Q: A phenylalanine on one of the target's helices is wrapped by several side chains of a nanobody. What are the two proteins?

The target, a DUF2007 domain-containing protein from Bacteroidota: MHKDWIKIMSISNQFKAEIIKGMLEENNIKVVLINKKDSAYGFGEVEIYVNEGHVLKALNLIKTNEIE

The starting nanobody: QVQLQQSGGGLVQAGGSLRLSCAASGRTSSIYAMGWFRQAPGKEREFVGGIRWKSGRATYADSVRGRFTISRDDAKATVYLQMNSLKPEDTAVYYCATLDKSFSVSGPGDDIIWGQGTQVTVSS

The predicted pose of the binder on its target:
């Protein structure tokens, strides 16, 4: 259950996180975003999670699309 | 460099529709993605939706899914936001944004270019 979901990266910018999520979902990878930003002060990051069976595929797609 | 010029917006009755446009100029071949955000008075700017330029596939915030559609015209370097079934809670200043192909995934977001904003007001 919880150990089926792996954080593959953290991003400080929500636009970038949403775009990466969309790209991964287009490639049939289910994605969960967890927004850890403090709404009052804007500190923190958006965390990107995928199922553990998709981690390598997700990271490769990010690299192949020249997202760093 | 990329510059963004927004157009559209205005006052519309609840249940109505509106189409926003955001035209990019300059080095538009470097565009990786474009998107839409909105900010209501006293609230944080929130993601509305985005579109990856190469694939043309859009993604949406849950609050607008099924009502808003993002599309693009590659030849005009323009992204559109078609807003249907508008509600008073959709009232906000809408911003388009562009993400360059060279953006840093871990960077603070200062590599994002924002449009000037356009007001959308939905009356009950």
């Amino acid at each position: 259950m919880h150990k089926d979901w792996i954080k593959i990266m953290s991003i400080s910018n929500q636009f970038k996180a949403e775009i990466i999520k969309g790209m991964l979902e287009e490639n049939n990878i289910k994605v969960v975003l967890i927004n850890k930003k403090d709404s009052a002060y804007g500190f923190g990051e958006v965390e990107i999670y995928v199922n553990e069976g998709h981690v390598l595929k997700a990271l490769n797609l990010i690299k192949t699309n020249e997202i760093e | 460099q990329v510059q963004l010029q927004q157009s559209g917006g205005g006052l519309v009755q609840a249940g109505g529709s509106l189409r926003l446009s955001c035209a990019a100029s300059g080095r538009t071949s470097s565009i990786y993605a474009m998107g839409w955000f909105r900010q209501a008075p006293g609230k944080e700017r929130e993601f509305v939706g985005g579109i990856r330029w190469k694939s043309g596939r859009a993604t949406y915030a849950d609050s607008v899914r099924g009502r808003f559609t993002i599309s693009r015209d590659d030849a005009k370097a323009t992204v559109y936001l078609q807003m249907n079934s508008l509600k008073p809670e959709d009232t906000a200043v809408y911003y388009c944004a562009t993400l360059d192909k060279s953006f840093s995934v871990s960077g603070p977001g200062d590599d994002i270019i924002w449009g000037q904003g356009t007001q959308v007001t939905v009356s009950s």

A: That residue is the target's F15, with each chain numbered sequentially rather than by an antibody scheme. The binder's F37, A97, L99 and I112 surround it. Nearby on the target lie hydrophobic I19 and M23 and charged K16, E18 and E26. All structures and outcomes here are a model's predictions, and no binding has been measured. Each mutant of the binder is compared with the reference, the best design so far.

Q: How do S55G, V105Q and G107R fare together?

A: In CDR2, S55 hydrogen-bonds to target E26. In CDR3, V105 rests against target M9, I11, I20 and I67, and G107 makes a backbone hydrogen bond to target S12. The trio is predicted to be tolerated, with no gain, so the reference stays. None of the new residues keeps a steady contact, but the binder shifts and finds other contacts at target G22 and E26, which may compensate.

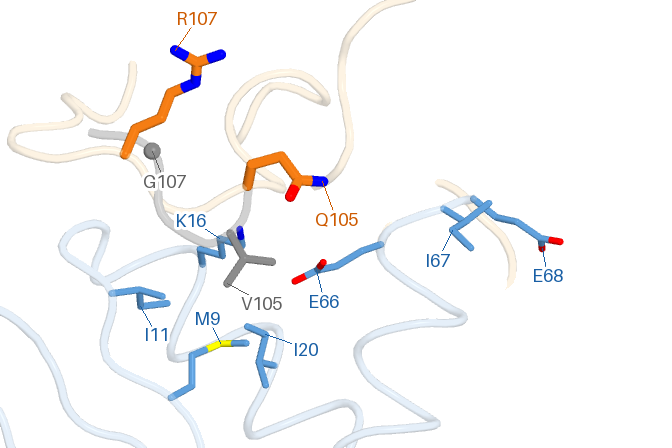
V105Q and G107R near target M9, I11, I20 and I67, with old side chains gray, new ones orange and target residues blue. These views use one predicted model apiece and draw its polar contacts as dashes; some don't hold up in repeat predictions, and the text doesn't count them.

Q: And S104Q?

A: S104, in CDR3, has a backbone hydrogen bond to target K16. The mutant ranks about level and is not kept. Glutamine makes the same bond, probably because it depends little on the side chain.

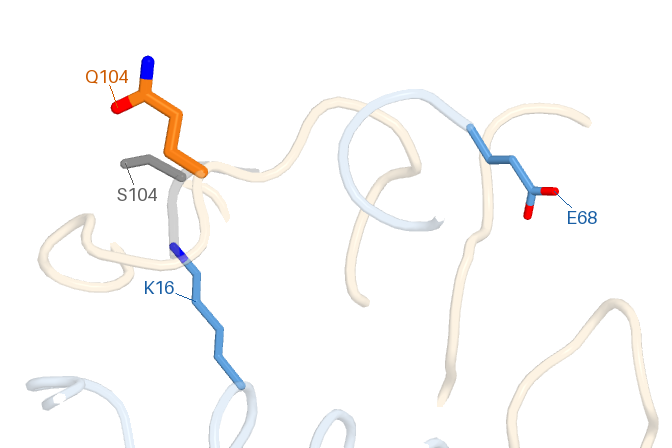
S104Q beside target K16 and E68.

Q: What does T59N do?

A: T59, in CDR2, only grazes target E18 and G22. This mutation is predicted to be advantageous and enters the reference. N59 hydrogen-bonds to the backbone of E18, which its longer amide side chain seems suited to reach. That apparently outweighs a few packing contacts lost elsewhere.

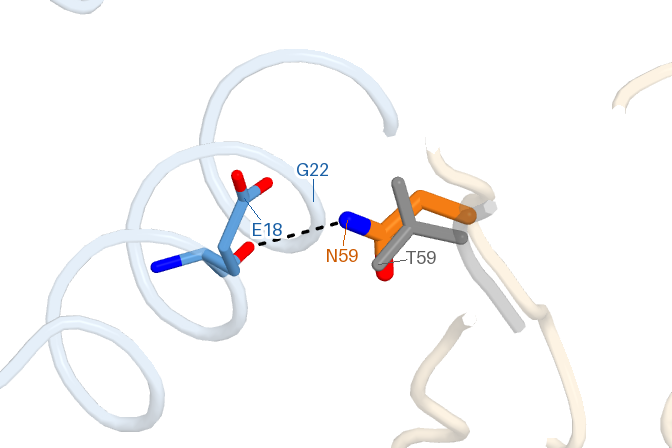
T59N beside target E18 and G22.

Q: What about A33N in CDR1?

A: A33 sits against target I19. The mutant ranks far worse, and the model cannot place it with confidence. A larger, polar side chain probably fits poorly against that hydrophobic residue.

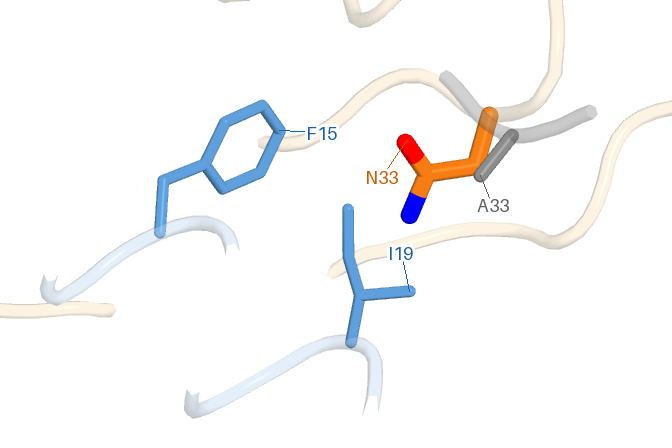
A33N near target F15 and I19.

Q: Suppose S55D, S104R and I112F come together?

A: S55 bonds to target E26, the S104 backbone bonds to target K16, and CDR3's I112 leans on target F15. The set is predicted to be severely damaging, and no reliable complex emerges. Aspartate could repel E26, arginine could repel K16, and phenylalanine could crowd F15, but the three effects cannot be separated.

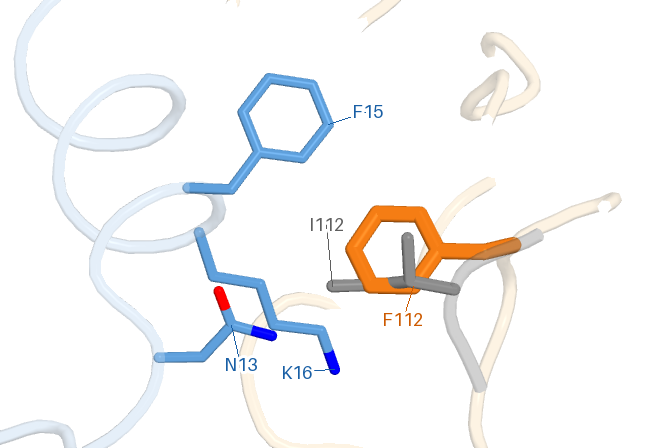
I112F near target N13, F15 and K16.

Q: How about R52S, R57K and L99A?

A: The two CDR2 arginines form salt bridges with target E26, and R52 also touches target M23. CDR3's L99 covers target F15, K16 and I19. This mutant ranks worse. It docks differently, with the binder's S52 hydrogen-bonding to the target's E52, while K57 and A99 make only glancing contact. Trimming several anchors at once may leave too little to hold the original site.

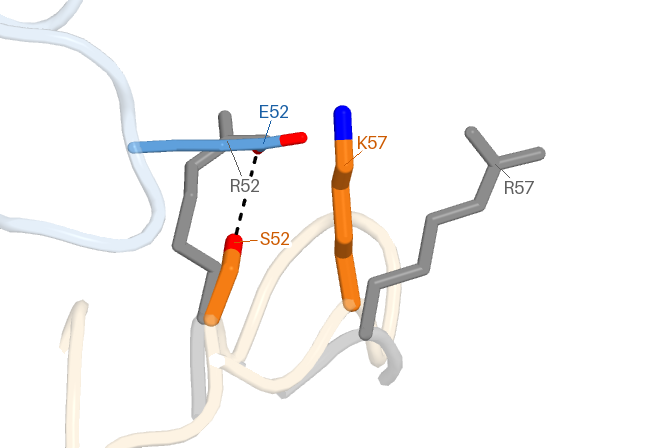
R52S and R57K near target E52, with the old binder laid onto the new pose.

Q: What happens with R52Y, R57F and G109D?

A: Both arginines pair with target E26, while G109 in CDR3 brushes target N13 and K16. The combination ranks far worse, with no dependable placement. Both salt bridges to E26 are removed and tyrosine may fit badly, though no single mutation can be blamed.

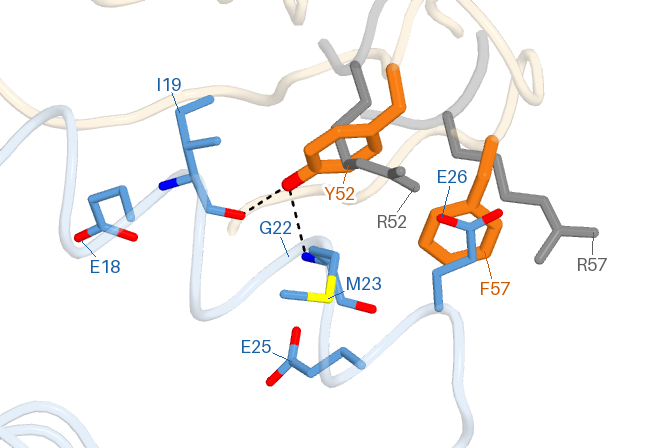
R52Y and R57F near target I19, G22, M23, E25 and E26.

Q: And R52W alone?

A: R52 lies on target M23 and pairs with target E26. Tryptophan is predicted to be highly damaging, leaving the docking uncertain. It gives up the charge, and its rigid rings are probably too bulky for this spot on the helix.

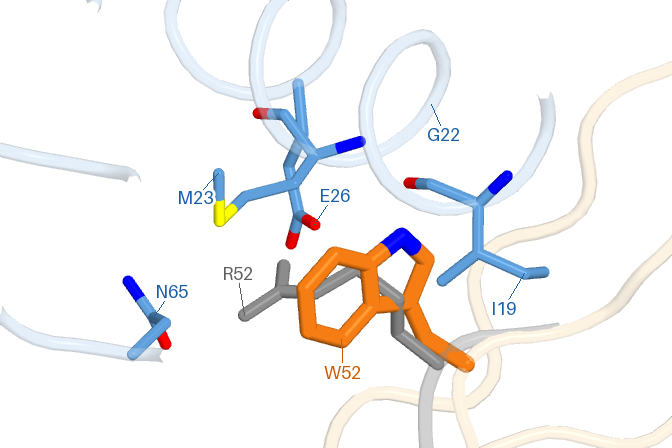
R52W near target I19, M23 and E26.

Q: What comes of K101N?

A: K101, in CDR3, sits at the fringe, just reaching target E66 and E68. The mutant ranks better and becomes the reference, now carrying T59N and K101N. N101 itself only skims E68. Elsewhere, the binder's F37, F47 and R52 gain contact with target Q14, F15 and I19 respectively, while other contacts lapse, including the binder's S55 hydrogen bond and D111 salt bridge. The local contacts do not explain the gain.

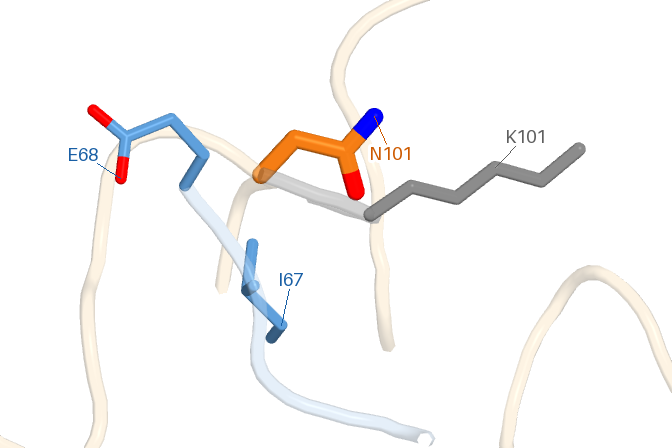
K101N near target I67 and E68.

Q: How does R57F do by itself?

A: In this reference, R57 rests against target E26. The mutation is predicted to be damaging. F57 lies across target G22 and E26, and the binder's framework R65 comes close to target K21, a like charge. Here the added packing may not repay the loss of a positive charge near E26.

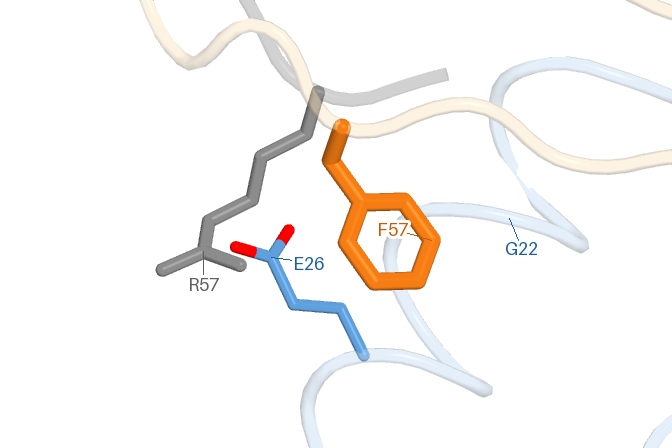
R57F beside target G22 and E26.

Q: And R52L by itself?

A: R52 now touches target I19 and M23 as well as forming its salt bridge with target E26. The mutant ranks far worse. Leucine still packs, against target G22, M23 and E26, and contacts elsewhere are reshuffled. With these neighbours, it seems, nothing makes up for the missing salt bridge.

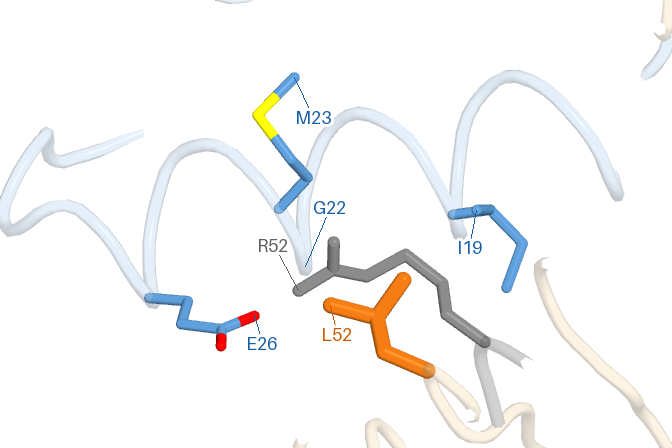
R52L beside target I19, G22, M23 and E26.

Q: What does N59P bring?

A: N59 bonds to the backbone of target E18 and touches target G22. Proline is predicted to be very damaging, and the model settles on no convincing pose. It cannot donate that hydrogen bond and may also distort the binder's strand.

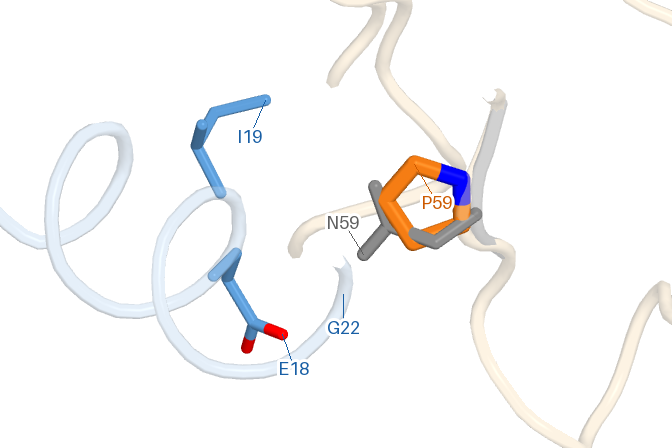
N59P near target E18, I19 and G22, laid onto the earlier design's pose.

Q: What about F103E in CDR3?

A: F103 lies against target K16. The change is predicted to be tolerated but ranks no better, so it is dropped. E103 holds no lasting contact, which suggests that the ring contributes little.

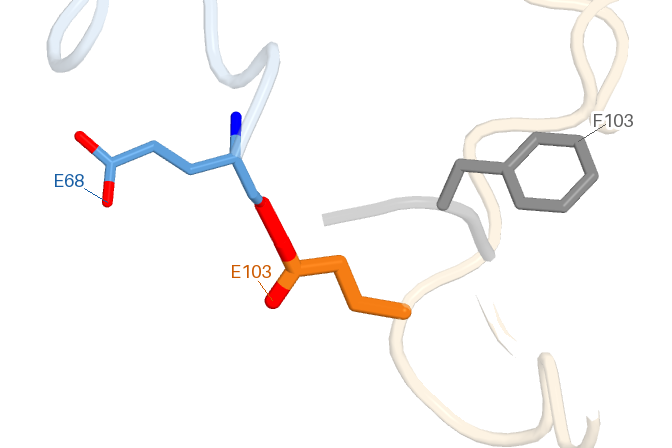
F103E near target E68, with the old binder laid onto the new pose.

Q: How do R52L, G109D and I112V fare?

A: R52 contacts target I19, M23 and E26, G109 grazes target S12, and I112 touches target N13 and F15. Together they rank far worse. L52 keeps only M23, V112 keeps only F15, and D109 hydrogen-bonds to N13. That bond and new ones to target K16 from elsewhere in CDR3 apparently fail to offset the lost salt bridge and thinner packing.

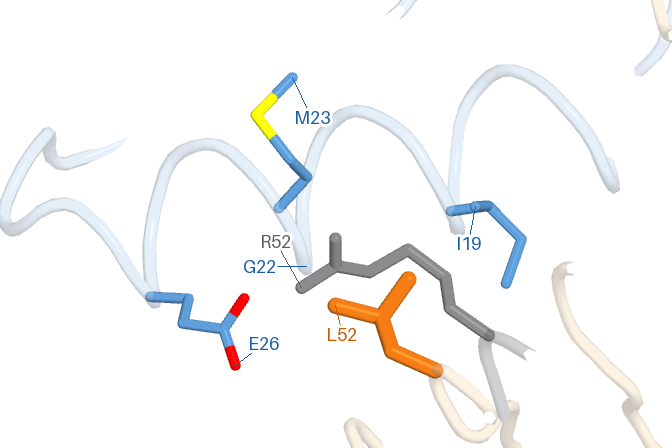
R52L near target I19, G22, M23 and E26.

Q: And L99M, S104N and S106P, all in CDR3?

A: L99 covers target F15, K16 and I19, S104 bonds to K16 through its backbone, and S106 has no regular partner. The ranking is essentially unchanged, and the reference stands. M99 covers the same three residues, so methionine seems a fair hydrophobic substitute. N104 loses the bond and just reaches target E66, while P106 has no steady partner either.

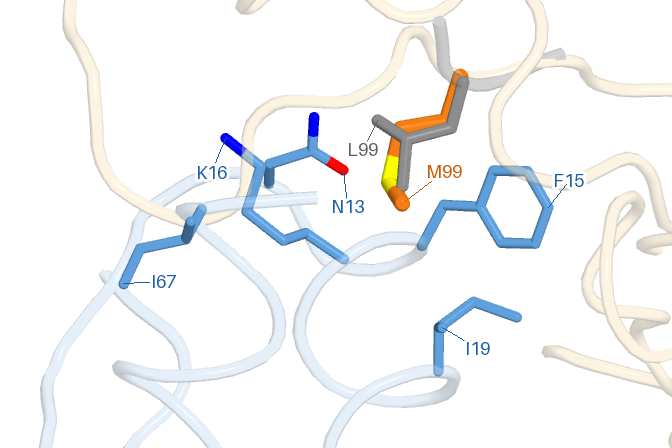
L99M beside target F15, K16 and I19.

Q: What does G35R do?

A: G35, at the end of CDR1, is in faint contact with target F15. Arginine is predicted to be heavily damaging, with no trustworthy docking. A long, charged side chain probably fills space that F15 needs.

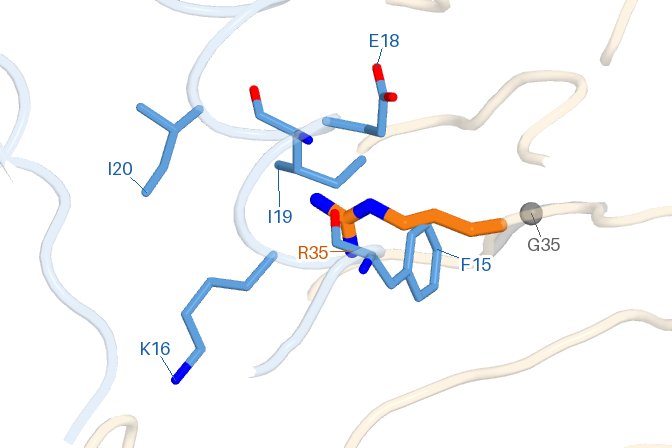
G35R near target F15, E18 and I19, laid onto the earlier design's pose.

Q: What about R52F?

A: R52 spans target I19 and M23 and pairs with target E26. This mutant ranks far worse and cannot be placed reliably. As with tryptophan, a stiff ring probably fits poorly while also giving up the salt bridge.

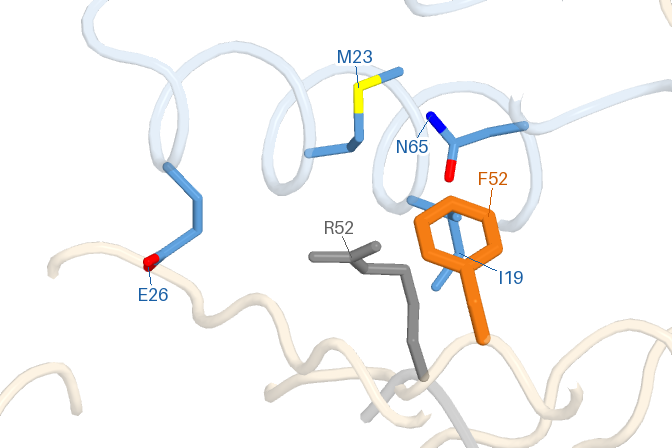
R52F near target I19, M23 and E26.

Q: How do R52L, R57F and G109D fare together?

A: R52 contacts target I19, M23 and E26, R57 rests on E26, and G109 grazes target S12. The combination is predicted to be advantageous and becomes the reference. L52 packs against M23 and E26, and F57 spreads over target G22, E25 and E26. D109 hydrogen-bonds to target N13 and forms a salt bridge with target K16, while the binder's S55 regains its bond to E26.

R52L and R57F each rank worse alone, so the gain depends on context. Leucine and phenylalanine may form one hydrophobic patch on the helix while aspartate secures CDR3. G109D never appears alone, so its share is unknown.

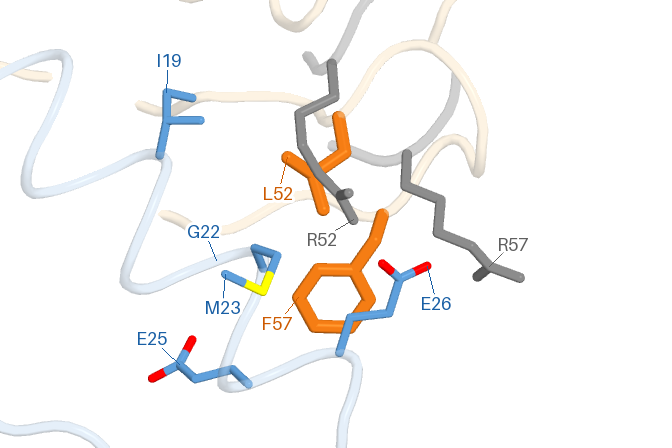
R52L and R57F beside target G22, M23, E25 and E26.

Q: Which design ranks best overall?

A: The one carrying R52L, R57F, T59N, K101N and G109D. It ranks far better than the start, and its predicted interface is confident.

Its sequence: QVQLQQSGGGLVQAGGSLRLSCAASGRTSSIYAMGWFRQAPGKEREFVGGILWKSGFANYADSVRGRFTISRDDAKATVYLQMNSLKPEDTAVYYCATLDNSFSVSGPDDDIIWGQGTQVTVSS

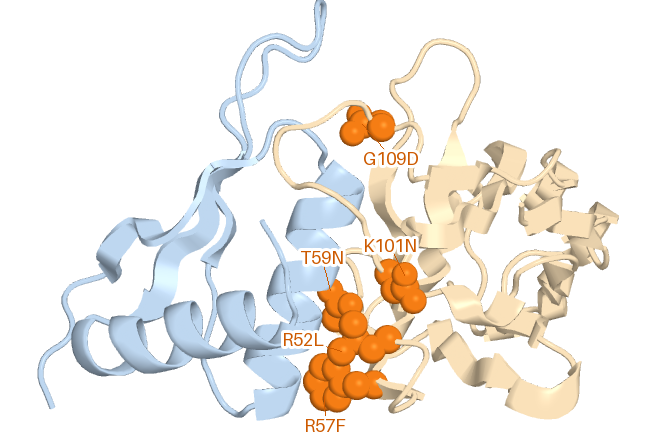
The whole final complex, with the target pale blue, the binder pale orange and side chains that differ from the start as orange spheres.

Q: What does this target want from a binder?

A: The predictions favor a hydrophobic cradle for target F15 and I19, built from the binder's Y32, A33, F37, A97, L99 and I112. Binder positions 33 and 35 seem to need small residues, while methionine is tolerated at 99 in the one combination tried.

Further along the helix, they favor asparagine at binder position 59, bonding to the backbone of target E18. Around target G22, M23 and E26, arginines at binder positions 52 and 57 serve, but leucine and phenylalanine rank better when they come together with D109. That aspartate meets target N13 and joins the binder's D111 in pairing with target K16. Asparagine is preferred to lysine at binder position 101, for unclear reasons, and 103 and 104 appear more forgiving.

The predictions argue against aromatic rings at binder position 52, proline at 59, and replacing either CDR2 arginine alone with a hydrophobic residue. A mutation that is damaging alone can still belong to an advantageous combination.